Editing a nanobody against a heavy-metal-associated domain protein

A methionine flanked by two aspartates marks one strand of this target, a heavy-metal-associated domain-containing protein from Flavobacteriaceae. The binder is a 122-residue nanobody. All structures and binding outcomes here are computed predictions, not measurements.

Target sequence: MRKLATLKNFKTAEGRKIISRNLPRIKDIVILDMDVENSTITFLHANKAALERVKSDLKCLGFPICDLQDQNKKSFVSKKNQLINS

Starting nanobody: QVQLQESGGGLVQAGGSLRLSCAASGTIDGTDLMGWYRQAPGKEREFVATIDSAGRTIYADSVKGRFTISRDNAKNTVYLQMNSLKPEDTAVYYCAVIRRRFSSRGQLDDYWGQGTQVTVSS

Numbering runs sequentially along each chain, not by an antibody scheme. Edits are always to the binder, and each candidate is built on and compared with the baseline, the best design so far.

The first candidate is R105E, a charge reversal in CDR3. The starting nanobody cannot be placed reliably on the target, so none of its residues has known partners. Predicted recognition is about equal to the baseline's. The glutamate version is no easier to place, and the edit is not kept.

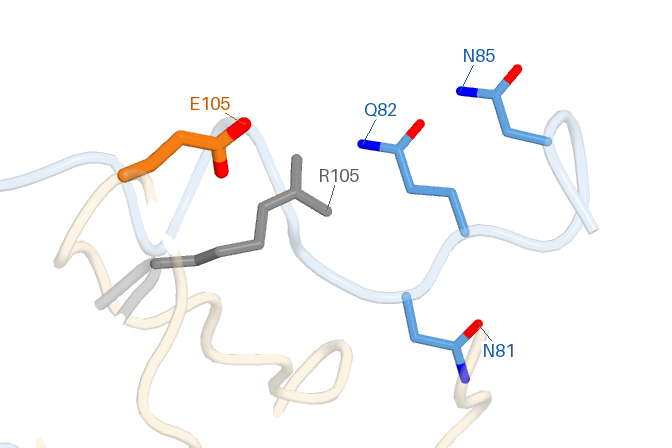
R105E with target N81, Q82 and N85, showing the old side chain in gray, the new in orange and target residues in blue. Here and below, any dashes link polar atoms that lie close in one sampled model; a bond that most other predictions lack is treated as absent in the text.

Next, I58L moves a branch point in CDR2 and F102L removes a ring from CDR3. If both are applied, binding is expected to go down. No dependable pose emerges to implicate either.

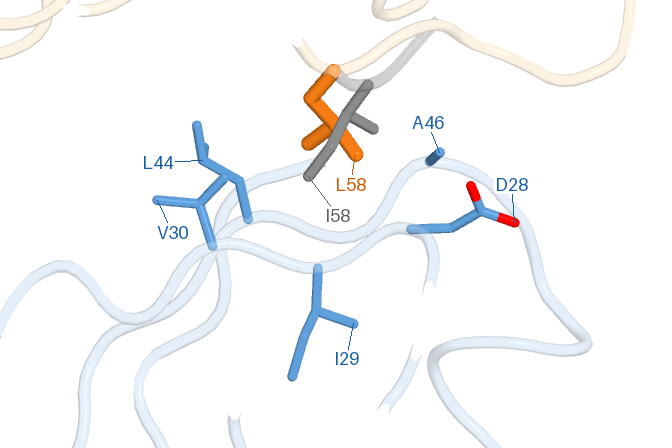
I58L with target D28, I29 and V30.

I98K puts a charge at a hydrophobic CDR3 position. It is predicted to reduce affinity, with no trustworthy contacts to explain why.

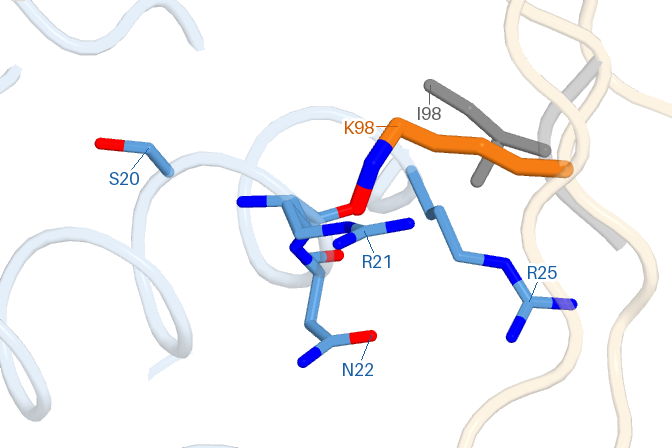
I98K with target S20, R21, N22 and R25, the old binder overlaid on the new pose.

F102L returns with D110Y, which trades a CDR3 acid for an aromatic ring. Modelling suggests that the pair loosens binding. Placement stays uncertain, as does the cause.

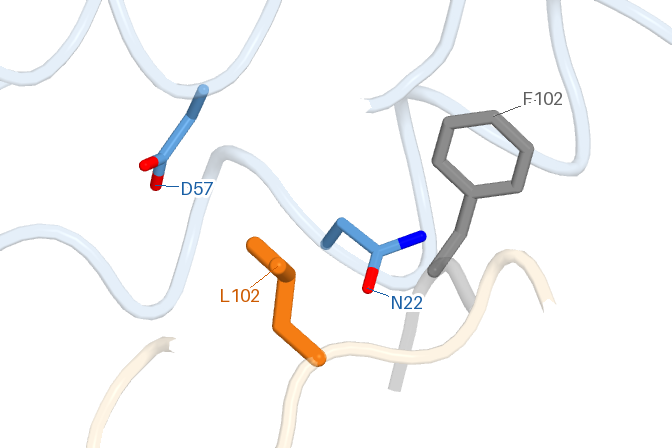
F102L with target N22 and D57, the old binder overlaid on the new pose.

R100F replaces a CDR3 arginine with a nonpolar ring. Computed recognition is poorer than the baseline's, again without a pose to interpret.

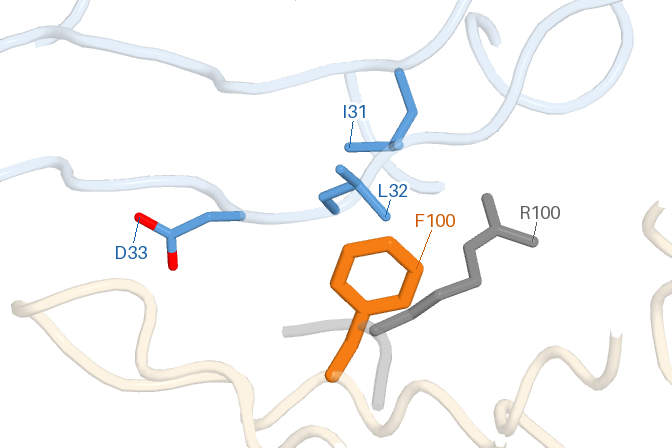
R100F with target I31, L32 and D33, the old binder overlaid on the new pose.

L33E adds an acid to CDR1 while R100I removes a positive charge. With both applied, predicted binding falls. Their effects cannot be separated.

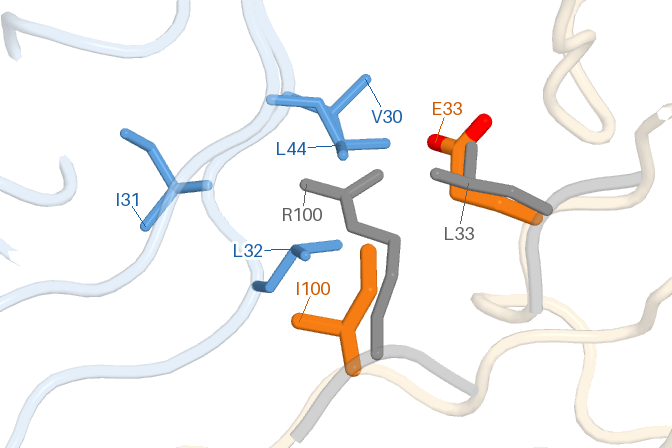
L33E and R100I with target V30, I31, L32 and L44.

L33F keeps that CDR1 position hydrophobic but enlarges it. This is computed to be an affinity-reducing change, and the complex remains too uncertain to supply a reason.

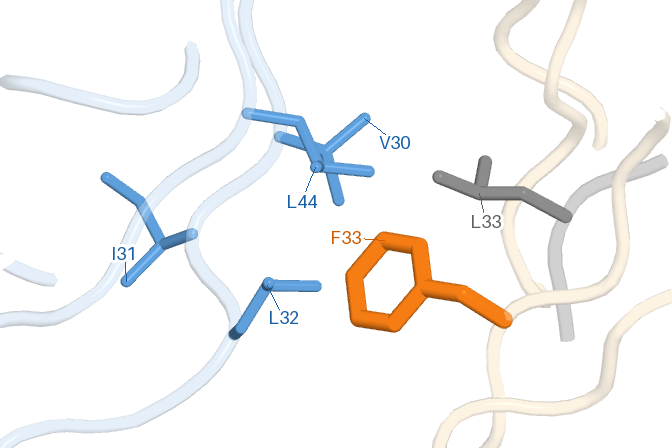
L33F with target V30, I31, L32 and L44.

Still on the starting sequence, R105L and D109I make two charged CDR3 residues hydrophobic. The modelled complex suggests tighter binding, and both enter the baseline. The nanobody now has a credible pose, though its L105 only grazes target E37 and its I109 has no consistent partner. So little contact hardly explains the gain; one or both edits may instead alter the loop's preferred shape.

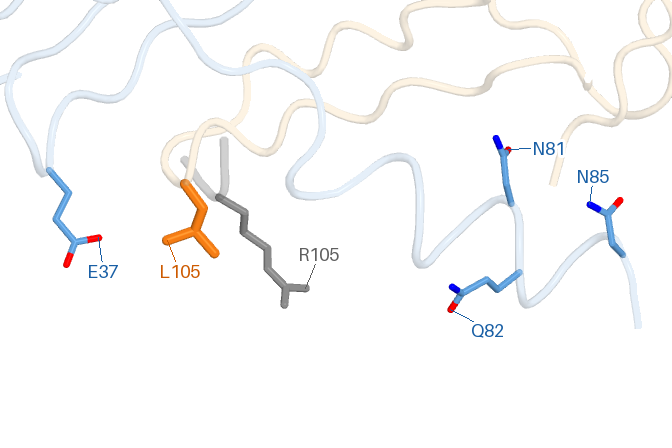
R105L with target E37, N81, Q82 and N85.

I98L and L105I each swap isomers. Binder I98 lightly touches target R2, L32 and L44, while binder L105 brushes target E37. This variant is predicted to recognize the target less well. The pose becomes uncertain again, hinting that branching matters at one or both positions despite their sparse contacts.

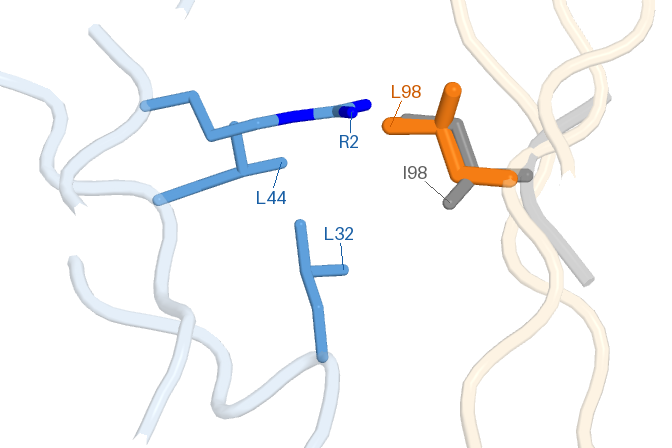
I98L with target R2, L32 and L44.

F102L now comes with S104P. The phenylalanine rests against target I31 and M34, and the serine skims target R16, D35, V36 and E37. If the pair is applied, predicted binding rises sharply, so both are carried forward. The pose shifts: the leucine keeps the ring's partners, and the proline sits against target R16 on a helix. Binder R56 gains a hydrogen bond to the backbone of target P24, and binder R101 gains a backbone-to-backbone one with target M34. Proline restricts the main chain and may hold CDR3 in a shape suited to pairing with the strand. Neither edit is isolated, however, and the earlier F102L losses also involved other edits.

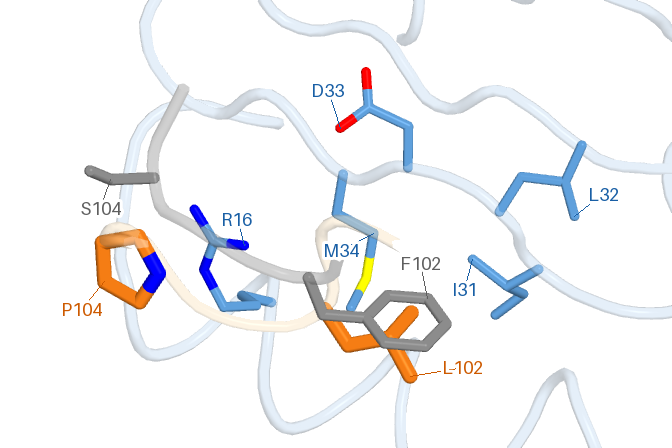
F102L and S104P with target R16, I31 and M34.

L33R alters the leucine lying against target V30. It is predicted to cut affinity severely, and no reliable pose remains. A long, charged side chain is probably a poor partner for valine. Since L33F alone also lost ground, size may matter as well as polarity.

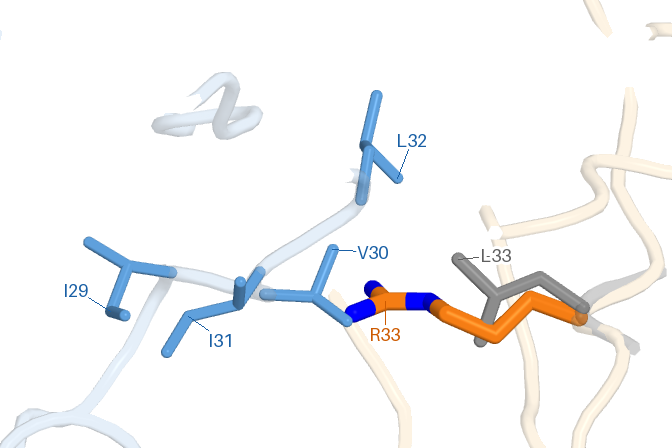
L33R overlaid on the earlier pose, with target I29, V30, I31 and L32.

S103D and D110F change a serine that grazes target R16 and an aspartate that forms a salt bridge with target R2. Modelling points to much looser binding, with no settled placement. Phenylalanine cannot keep the salt bridge, a plausible cost, though the new aspartate may also disturb the loop.

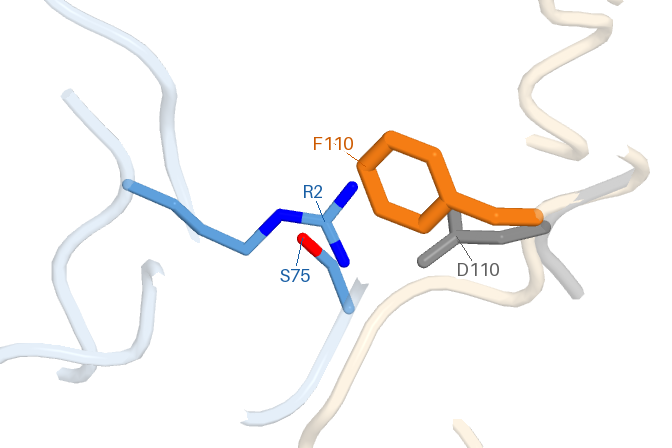
D110F overlaid on the earlier pose, with target R2 and S75.

L33R is next combined with R101E. The leucine meets target V30; the arginine pairs its backbone with target L32 and M34, lies along target D33, and forms salt bridges with target D33 and D35. Predicted recognition is far poorer, and the pose is no longer dependable. Glutamate would likely repel those aspartates, but L33R alone already produces a large loss.

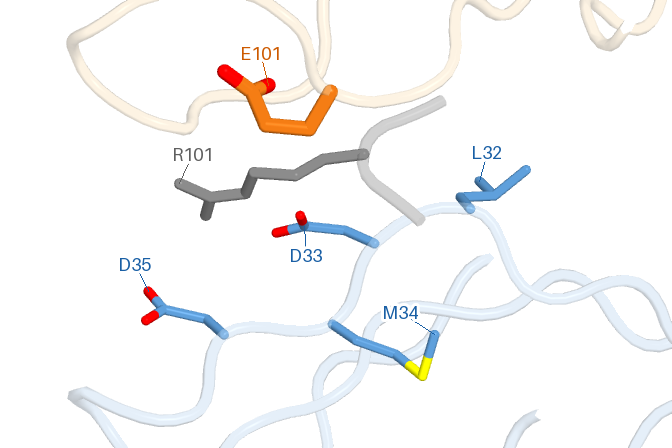
R101E overlaid on the earlier pose, with target L32, D33, M34 and D35.

I98Y puts a phenol where isoleucine makes faint contact with target R2, L32 and L44. With this edit, binding is expected to drop steeply. No new contacts can be trusted. Lysine, leucine (in a pair) and tyrosine have all fared worse here, so isoleucine's compact, beta-branched shape may support the base of CDR3.

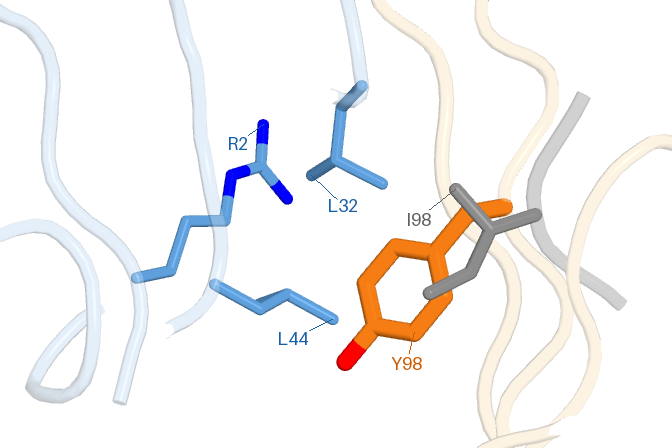
I98Y with target R2, L32 and L44.

R101T and D110K edit the arginine bridging to target D33 and D35 and the aspartate bridging to target R2. The combination is computed to be strongly affinity-reducing, and it cannot be placed with confidence. Threonine lacks the charge and reach to serve both acids, and lysine would face a like charge; either could be responsible.

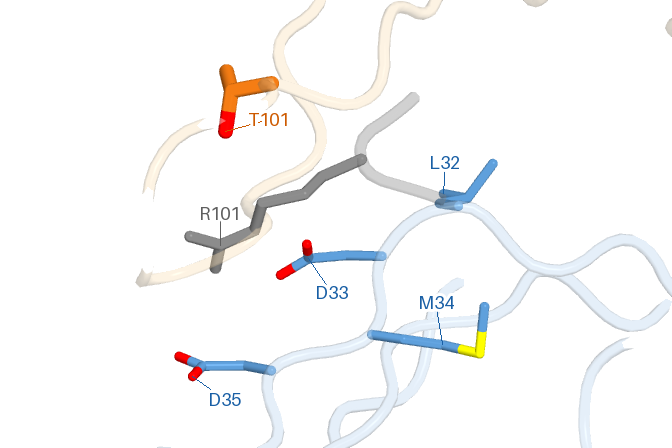
R101T overlaid on the earlier pose, with target L32, D33, M34 and D35.

T50S comes with R100Y. The CDR2 threonine just reaches target V30 and L44, while the arginine leans on target V30 and L32 and hydrogen bonds to the backbone of target I31. The model suggests greatly weakened binding and gives no firm pose. Tyrosine may be unable to reproduce arginine's flexible approach to the backbone, though threonine's lost methyl could contribute.

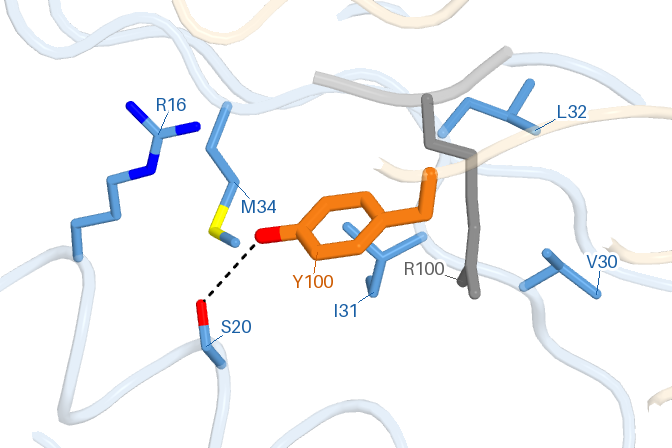
R100Y with target V30, I31 and L32.

L33F and T50Q enlarge two residues that both touch target V30. In this variant, modelled recognition is far below the baseline's. Crowding around the valine is a reasonable guess, but there is no reliable pose to confirm it.

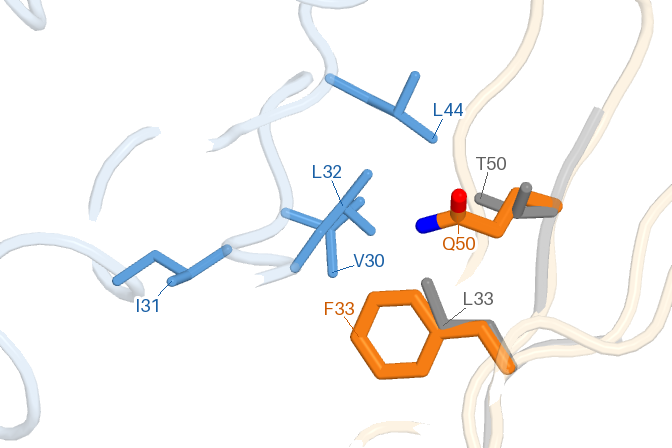
L33F and T50Q overlaid on the earlier pose, with target V30, I31, L32 and L44.

S103G removes the side chain of the serine that brushes target R16. If it is applied, predicted binding goes up, and the edit joins the baseline. The glycine lightly touches target R16 and now M34 too. With contacts this faint, the likelier benefit is backbone freedom that eases the turn beside binder P104.

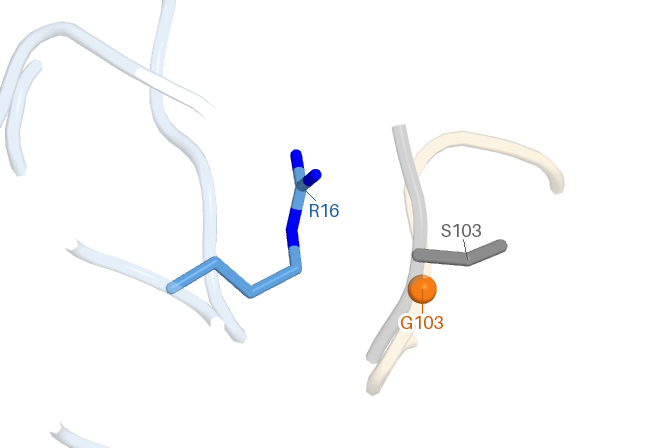
S103G with target R16.

R100W is paired with I109V. The arginine bonds to the backbone of target I31 and rests on target L32; the isoleucine has no lasting contact. The pair is predicted to lower affinity greatly, leaving the pose unresolved. Every candidate replacing binder R100 has lost ground, which casts suspicion on the tryptophan, although I109V is untested alone.

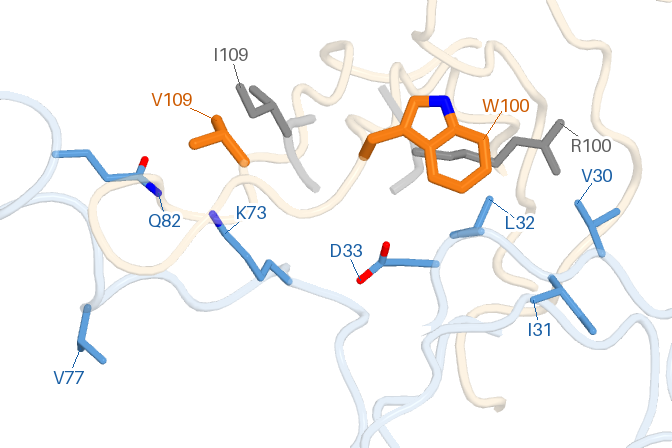
R100W and I109V with target V30, I31, L32 and D33.

The best design overall carries F102L, S103G, S104P, R105L and D109I. It is predicted to bind far better than the start, with moderate confidence in its modelled interface.

Final sequence: QVQLQESGGGLVQAGGSLRLSCAASGTIDGTDLMGWYRQAPGKEREFVATIDSAGRTIYADSVKGRFTISRDNAKNTVYLQMNSLKPEDTAVYYCAVIRRRLGPLGQLIDYWGQGTQVTVSS

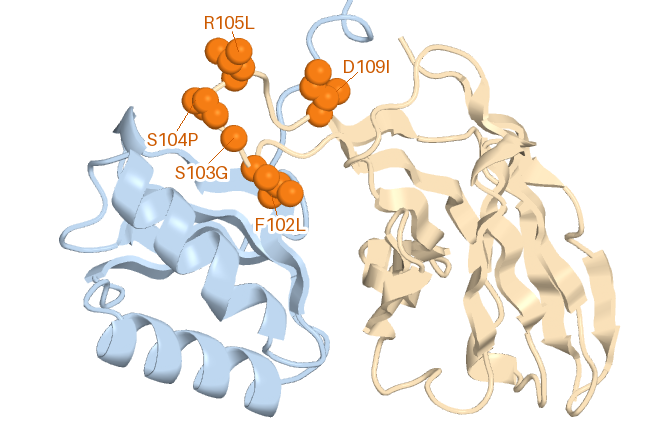
The final complex, with the target in pale blue, the binder in pale orange and side chains that differ from the start as orange spheres.

For this target, the predictions favor a CDR3 that runs along the strand around target M34. They favor arginine at binder position 100 to reach the backbone of target I31, arginine at 101 to pair with the strand and bridge to target D33 and D35, and aspartate at 110 opposite target R2, although 101 and 110 were only edited in pairs. Hydrophobic residues cover the same stretch: binder L33 and I58 at target V30, binder L102 at target I31 and M34, and binder L108 at target L32, D33 and T42. Framework residues Q1, E44, D61, K64 and W112 add modelled contacts with target N81, K73, N47, D28 and F76, respectively, none tested by an edit.

The predictions also favor glycine and proline at binder positions 103 and 104 beside target R16, leucine and isoleucine together at 105 and 109, and isoleucine at 98. They argue against charge or extra bulk at binder position 33, against replacing binder R100, and against combinations that give up the CDR3 salt bridges.